The binder covers an exposed sheet and its neighboring loops on an IrrE N-terminal-like domain-containing protein from Bacillales. This surface has an aromatic, nonpolar middle with charged and polar residues around it. All structures here are computed, and every verdict on binding is a prediction from the modeled interface, not a measurement.

Target sequence: MKDFIVAEVQRLIKKFKTRDPFLIAEKLGVHVVPWDFTDEVQGMYKYERKNKFIFINNNLGKVRNFVMGHELGHSVLHPKHNASFLKKNTFFPESKYERQASQFAVELLLPDECLSEYEDTHLSIYEIAEIYGVPREVAYLKKFKH

Starting binder: MKLSKKEFIDILVDALLEILEEEGASEDKKNILKAIKKMIKKGFTEEETIKALEGVDNPEVAKKYAKQIYKEIDKYLK

Predicted starting complex, target first:
């Protein structure tokens, strides 16, 4: 059947009628704290005293929604596990928890219909992913319907 | 579960200190955050906190951090 991450993302989109990770975090009662970090730290998820916090760098530019979706993924999929920092390096995830959080963000931001939406442009999936703010290095995590 | 104001400030400032440490931030930035936390717990207003920190080595950072932290507190208490 469906991947459990795909199923969870679709449930949230249907419930809240949005793909916007900031709006979803708000509706779930997650405390979002924007701050002016250096480009070394992009975001962090913390769970403290039964409260969820996402710290997010104000200076992210076009990957802002992806980073927010990644941290939101931790809040939904790994709610009691304090995540390490999401740092500037390759976007390729090196652990199971990081891969799951990145897949959550990719599935949230990149709709199944993106290929048909741009089919007359001849853009690759990687170029299309970047249009939706998804770094090309993690586009491979998207699972399309068959 | 609702956090008390003191609990929220502890979590907020301690997390920001962790991030500043990860970034290799200067000691003056970290000390400013610690001072702001103490002043909030003693009931200082935003303006009282900014005024109290006018004499630190980097008063513009102190003003910026105070404004951001009090904004987050107001958002939480709302």
């Amino acid at each position: 059947m469906k991947d459990f991450i795909v199923a969870e993302v679709q449930r949230l989109i249907k419930k809240f009628k949005t793909r916007d990770p900031f709006l979803i975090a708000e509706k779930l009662g997650v405390h979002v704290v924007p701050w002016d970090f250096t480009d070394e730290v992009q975001g962090m998820y913390k769970y403290e005293r039964k409260n969820k916090f996402i710290f997010i760098n104000n200076n992210l530019g076009k990957v802002r929604n992806f980073v927010m979706g990644h941290e939101l993924g931790h809040s939904v999929l790994h709610p009691k596990h304090n995540a390490s920092f999401l740092k500037k390096n390759t976007f390729f995830p090196e652990s199971k928890y990081e891969r799951q959080a990145s897949q959550f963000a990719v599935e949230l931001l990149l709709p199944d219909e993106c290929l048909s939406e741009y089919e007359d442009t001849h853009l690759s999936i990687y170029e299309i992913a970047e249009i939706y703010g998804v770094p090309r290095e993690v586009a491979y995590l998207k699972k399309f319907k068959h | 579960m609702k956090l008390s104001k003191k609990e929220f400030i502890d979590i907020l400032v301690d997390a920001l200190l962790e991030i500043l440490e990860e970034e290799g931030a200067s000691e003056d930035k970290k000390n400013i955050l610690k001072a702001i936390k103490k002043m909030i717990k003693k009931g200082f207003t935003e303006e009282e906190t900014i005024k109290a920190l006018e004499g630190v080595d980097n008063p513009e950072v102190a003003k910026k951090y105070a404004k951001q932290i009090y904004k987050e507190i107001d958002k939480y208490l709302k």

Binder helix 1 lies across target Phe53, Phe55 and Phe37, with salt bridges to target Arg49, Lys46 and Lys87. Helix 4 follows the strand carrying target Trp35. The starting design is the first lead, and each mutant is made from and compared with the current lead.

## Mutant 1

With p.Glu18Val/p.Tyr65Leu, predicted binding is sharply reduced. Binder position 18 trades its salt bridge to target Lys46 for contact with target Met44, while Leu65 hardly reaches target Trp35, which the tyrosine lay against. Either loss could be responsible.

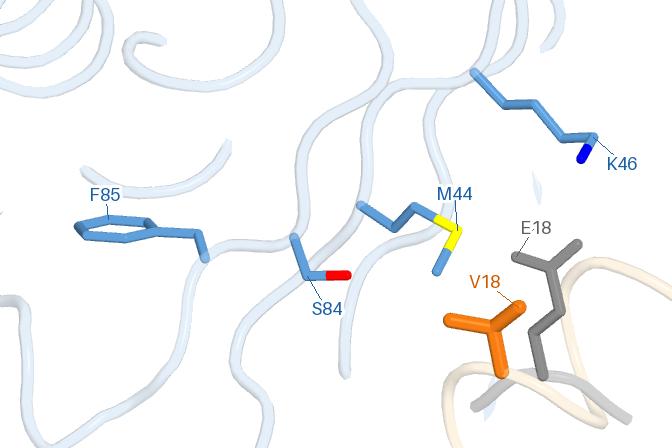
Binder p.Glu18Val near target Met44 and Lys46, with the old side chain gray, the new one orange and target residues blue. In every panel, a dashed line is a polar contact in that particular model; the text goes by what most predictions agree on, which may be fewer bonds.

## Mutant 2

The pair p.Glu22Ala/p.Tyr76Phe leaves predicted binding essentially unchanged. Binder Ala22 gives up the salt bridge to target Lys87 and contact with target Phe85, while Phe76 still meets target His31. Neither that ion pair nor the tyrosine hydroxyl appears essential.

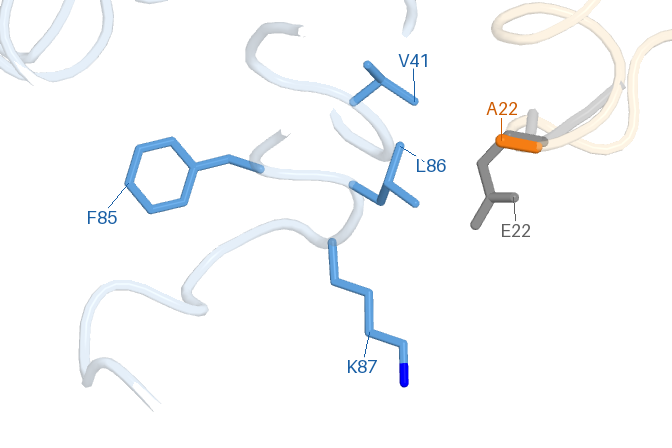
Binder p.Glu22Ala near target Val41, Phe85 and Lys87.

## Mutant 3

By the score, p.Glu7Gln/p.Gln68Asn is level with the current lead. Binder Gln7 stays against target Arg49 without the salt bridge, and the shorter Asn68 still reaches target Trp35. Neutral amides seem adequate at both sites.

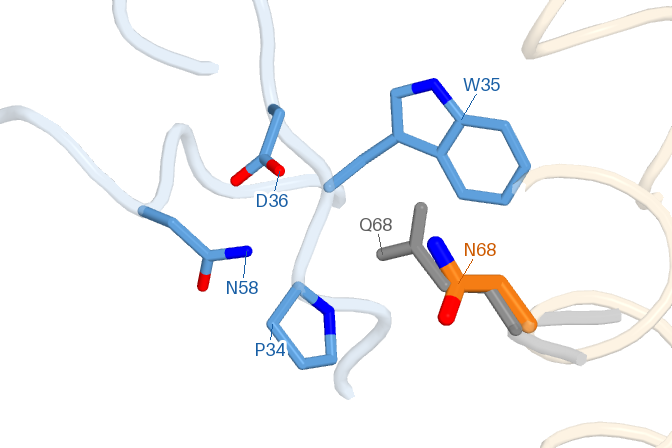
Binder p.Gln68Asn near target Trp35 and Asp36.

## Mutant 4

The changes p.Leu16Ile/p.Gln68Leu are computed to be about neutral. Binder Ile16 keeps target Trp35 but loses target Phe37 and Phe55, while Leu68 adds target Asp36 to its Trp35 contact. Gains and losses may offset each other.

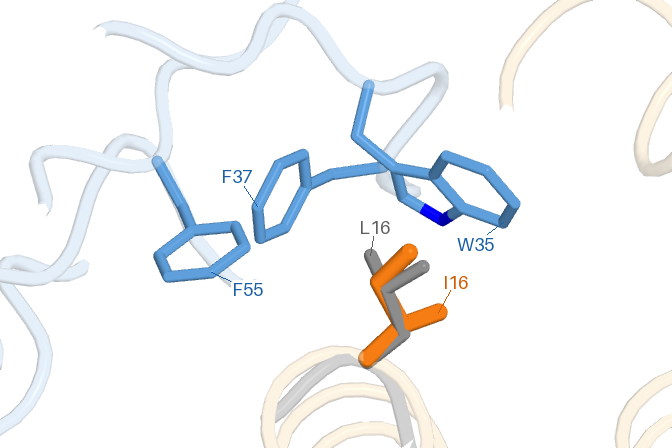
Binder p.Leu16Ile near target Trp35, Phe37 and Phe55.

## Mutant 5

Combining p.Ile19Ser/p.Ile69Phe is predicted to weaken binding greatly. Binder Ile19 fills a nonpolar patch formed by target Phe37, Val41, Met44, Phe55 and Phe85; serine reaches only Phe37 and Val41. Binder Phe69 remains against target Trp35. An underfilled patch is a plausible cause, though the added bulk at 69 may contribute.

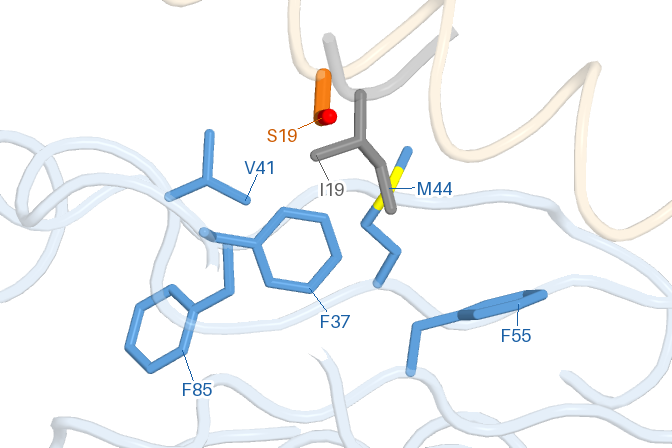
Binder p.Ile19Ser near target Phe37, Val41, Met44, Phe55 and Phe85.

## Mutant 6

The mutant p.Glu7Lys/p.Glu23Arg is far less likely to bind, by the model. Binder Lys7 puts a positive charge beside target Arg49 and only grazes it. Binder Arg23 loses the glutamate's hydrogen bonds to the side chain and backbone of target Thr38. Since mutant 3 tolerates losing the Arg49 salt bridge, repulsion or the missing hydrogen bonds are likelier explanations.

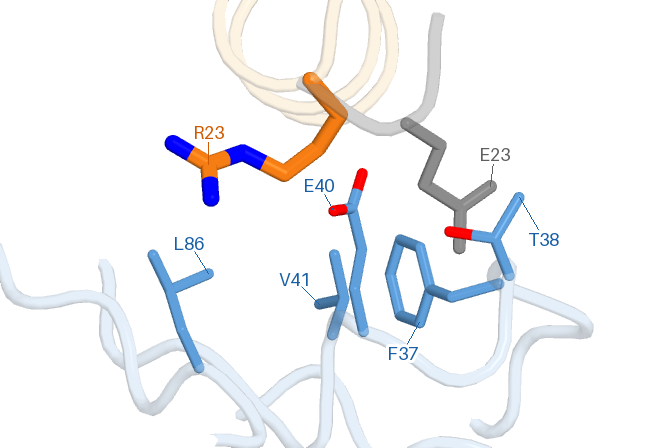
Binder p.Glu23Arg near target Phe37, Thr38, Val41 and Leu86.

## Mutant 7

With p.Lys38Glu, predicted binding is improved, and this mutant becomes the current lead. Binder position 38, in helix 2, makes no persistent target contact with either side chain, so the contacts do not explain the gain.

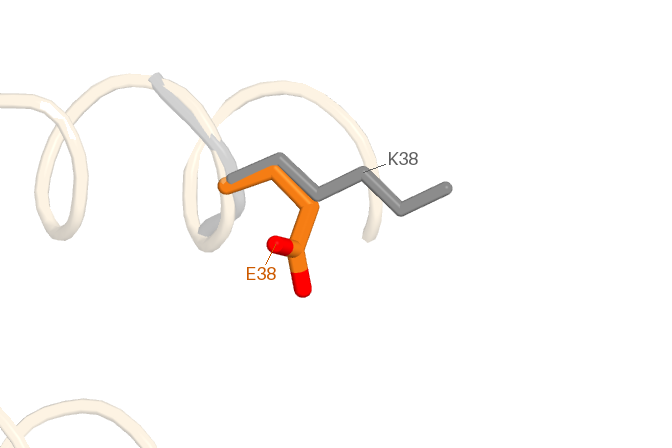
Binder p.Lys38Glu, with no target residue close enough to draw.

## Mutant 8

The pair p.Leu16Ile/p.Glu72Asn is computed to be favorable, and both changes join the current lead. Binder Ile16 holds target Trp35 and Phe55 but loses Phe37. Binder position 72, previously resting on target Val33, now hydrogen bonds to the backbone of target Pro34, and binder Gln68 gains a bond to the target Asp36 backbone. A short amide may suit this exposed backbone, though neither change is tested alone.

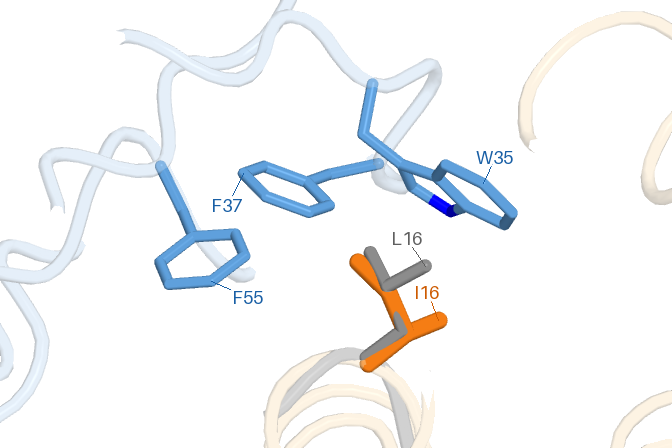
Binder p.Leu16Ile near target Trp35, Phe37 and Phe55.

## Mutant 9

By the score, p.Leu3Asn/p.Tyr65Ala is far inferior. Binder position 3 loses target Arg49, Asn51 and Phe53, position 65 loses target Trp35, and the binder settles into a different pose. These side chains may help hold it in register. As in mutant 1, shrinking Tyr65 accompanies a large drop, but again with a second change.

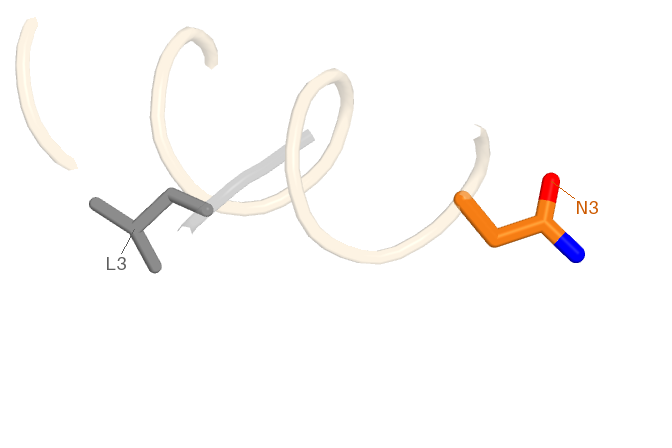
Binder p.Leu3Asn, with the old binder laid onto the new pose and no target residue close enough to draw.

## Mutant 10

The changes p.Glu18Trp/p.Lys64Asn are predicted to weaken binding. Binder Trp18 lies against target Met44 and Ser84 instead of pairing with target Lys46, and Asn64 retains little of the lysine's contact with target Asp36. The new ring apparently does not repay these losses.

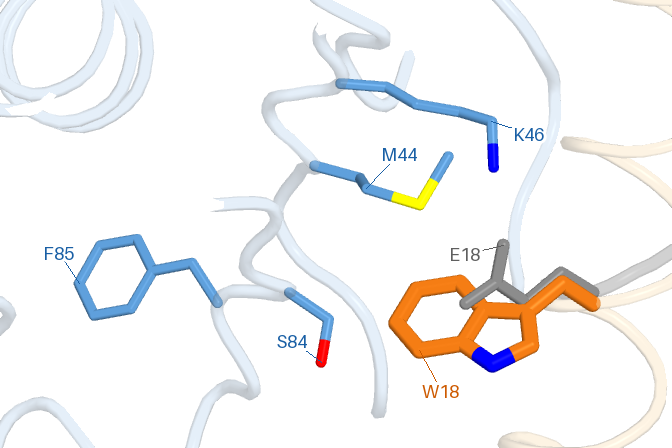
Binder p.Glu18Trp near target Met44, Lys46, Ser84 and Phe85.

## Mutant 11

For p.Ile11Lys/p.Asn72Ile, predicted binding is greatly reduced, and the model cannot place the binder reliably. The new contacts are therefore unknown. In the current lead, binder Ile11 nestles against target Glu48, Arg49 and Phe53, where lysine might be repelled by the arginine. Isoleucine also cannot make the side-chain hydrogen bonds available to binder Asn72.

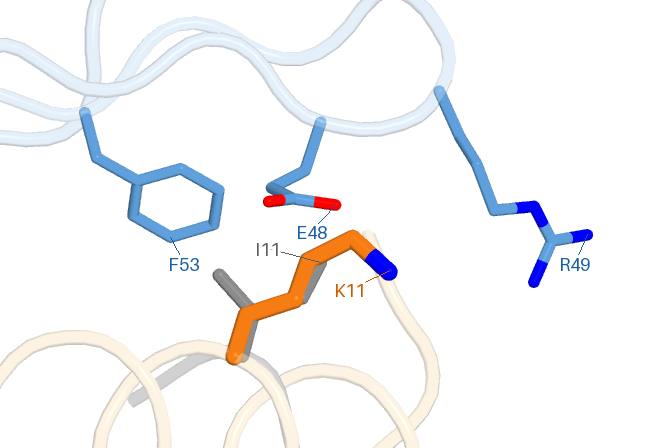
Binder p.Ile11Lys with target Glu48, Arg49 and Phe53.

## Mutant 12

The combination p.Leu3Phe/p.Gln68Arg is computed to be strongly unfavorable. Binder Phe3 keeps target Asn51 but loses Arg49 and Phe53, and binder Met1 loses its backbone bond to Asn51. Binder Arg68 replaces a bond to the target Asp36 backbone with a salt bridge to that residue. The new ion pair does not rescue what may be a poorly seated N-terminus.

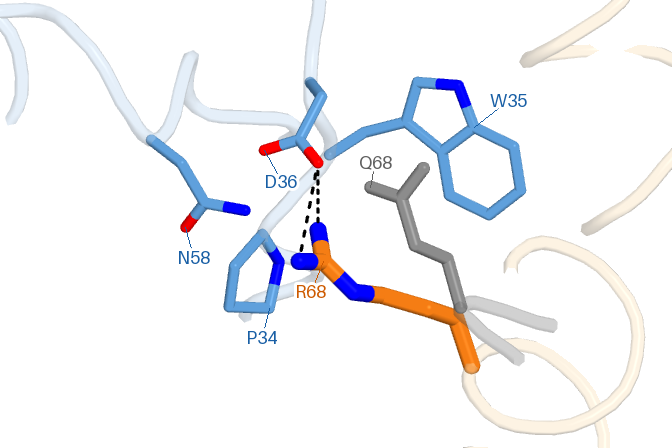
Binder p.Gln68Arg near target Trp35 and Asp36.

## Mutant 13

On its own, p.Gln68Trp makes the design much less likely to bind, by the model. Binder Trp68 touches target Trp35, Asp36 and Asn58 and hydrogen bonds to Asp36, but the bond to that residue's backbone disappears, and binder Ile16 leaves target Phe55. Asparagine and leucine are tolerated here in earlier pairs, so excess bulk is a likelier cause than the lost bond.

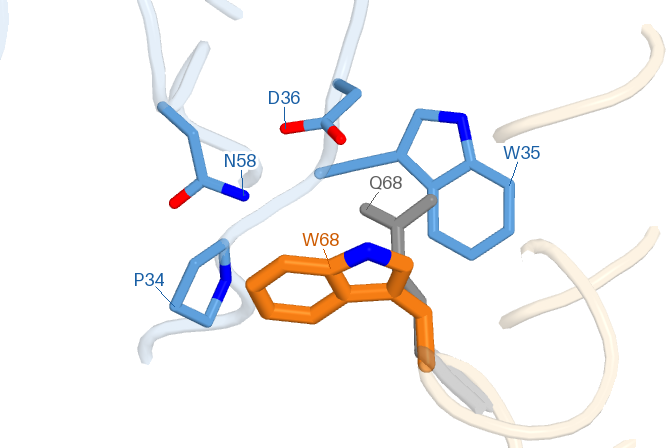
Binder p.Gln68Trp near target Trp35, Asp36 and Asn58.

## Mutant 14

The single change p.Glu7Tyr is inferior by the score. Binder Tyr7 touches target Arg49 without a salt bridge, while binder Ile11, Leu12 and Ile16 lose target Arg49, Val33 and Phe55, respectively. Glutamine also lacks the charge yet is tolerated, so the ring may be disturbing how helix 1 sits.

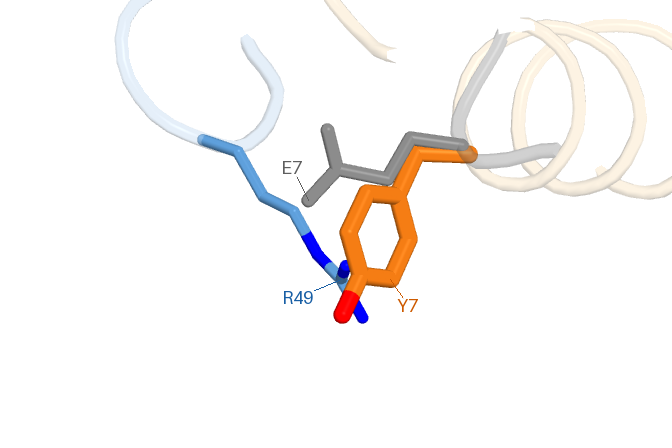
Binder p.Glu7Tyr beside target Arg49.

## Mutant 15

Together, p.Met1Gln/p.Ile69Ala are predicted to strengthen binding, and both enter the current lead. Binder Gln1 keeps the backbone bond to target Asn51 but leaves target Lys50, and Ala69 still touches target Trp35. No new contact explains the gain, although a smaller residue might give Trp35 more room.

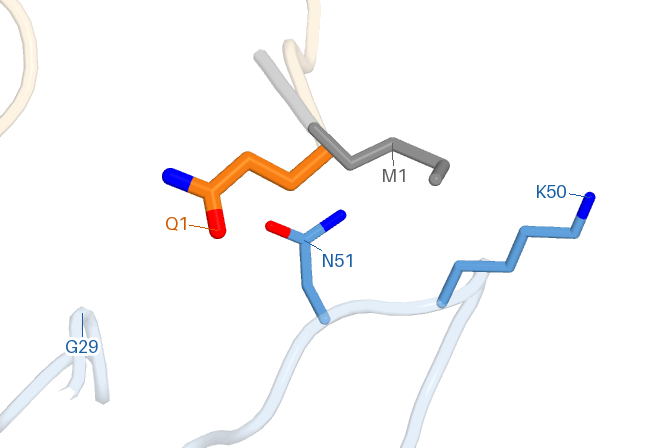
Binder p.Met1Gln near target Lys50 and Asn51.

## Mutant 16

With p.Ile16Tyr, predicted binding is markedly reduced. Binder Tyr16 hydrogen bonds to target Trp35 and the Asp36 backbone but loses target Phe55, and neighboring helix 1 contacts also slip. This aromatic pocket accepts leucine or isoleucine, so tyrosine is probably too large or too polar despite its new bonds.

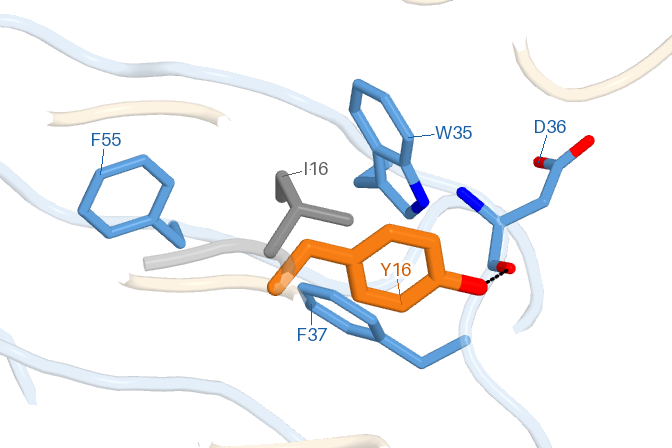
Binder p.Ile16Tyr near target Trp35, Asp36, Phe37 and Phe55.

## Mutant 17

The mutant p.Phe8Tyr/p.Leu33Met is about as likely to bind as the current lead, by the model. Binder Tyr8 keeps target Phe53, and binder Met33 keeps target Trp35. Both largely preserve side-chain character, which may explain the tolerance.

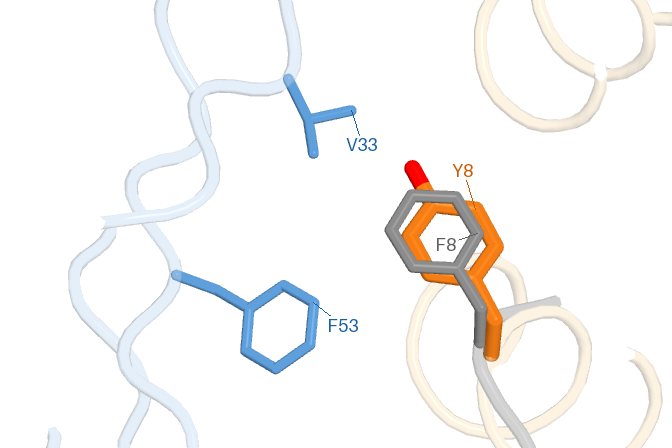
Binder p.Phe8Tyr near target Val33 and Phe53.

## Mutant 18

For p.Ala69Gly, predicted binding is effectively unchanged. Binder Gly69 only brushes target Trp35, suggesting that the alanine's contact contributes little.

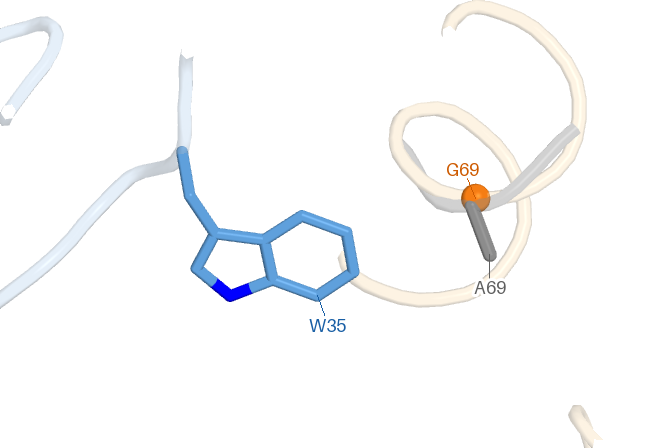
Binder p.Ala69Gly beside target Trp35.

## Mutant 19

The pair p.Ala15Gly/p.Phe44Tyr is computed to make little difference. Binder Gly15 nearly loses target Phe55, but binder Ile19 regains it, perhaps compensating. Binder position 44 has no lasting target contact before or after.

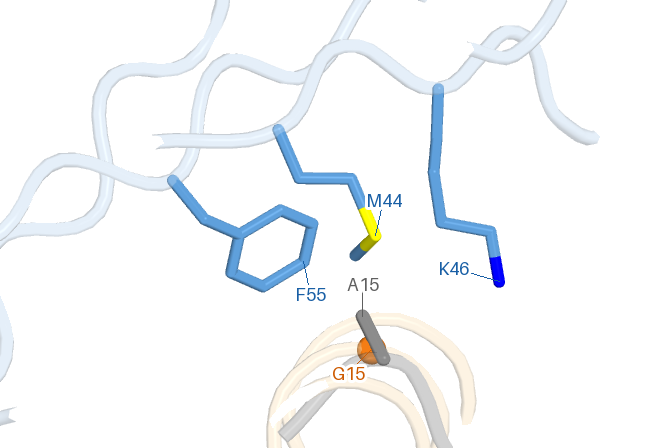
Binder p.Ala15Gly near target Met44, Lys46 and Phe55.

## What the predictions favor

The best design is mutant 15, carrying p.Met1Gln/p.Leu16Ile/p.Lys38Glu/p.Ile69Ala/p.Glu72Asn. It is far superior to the start by the score, with a confidently modeled interface.

Final binder: QKLSKKEFIDILVDAILEILEEEGASEDKKNILKAIKEMIKKGFTEEETIKALEGVDNPEVAKKYAKQAYKNIDKYLK

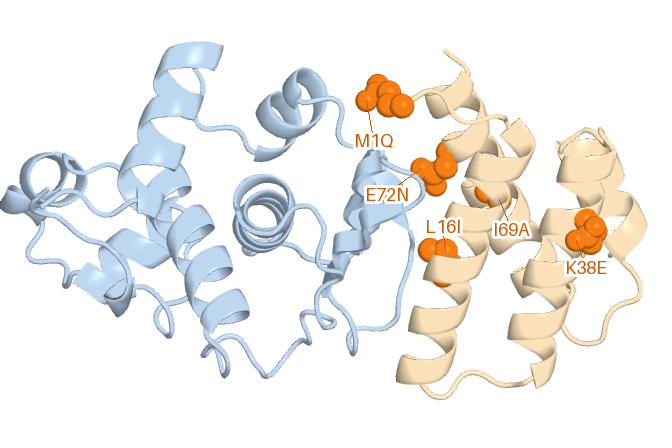
The final complex, with the target pale blue, the binder pale orange and side chains that differ from the start as orange spheres.

The predictions favor medium aliphatic side chains at binder positions 3, 11, 16 and 19, covering the target from Phe53 across Trp35 and Phe55 to Phe37 and Met44. Around target Trp35, they favor keeping binder Tyr65, with a modest side chain at 68 and a small one at 69.

At the rim, they favor binder Glu23 and Asn72 for hydrogen bonds to target Thr38 and the Pro34 backbone, and binder Glu18 opposite target Lys46. Most of these preferences come from paired changes and remain tentative. The salt bridges from binder Glu7 and Glu22 appear dispensable, while binder Glu38 helps in the model without touching the target.

The clearest things to avoid are large aromatics at binder positions 7, 16 and 68, each computed to be unfavorable alone. Positive charge near target Arg49 and small polar replacements for the aliphatic anchors also look risky.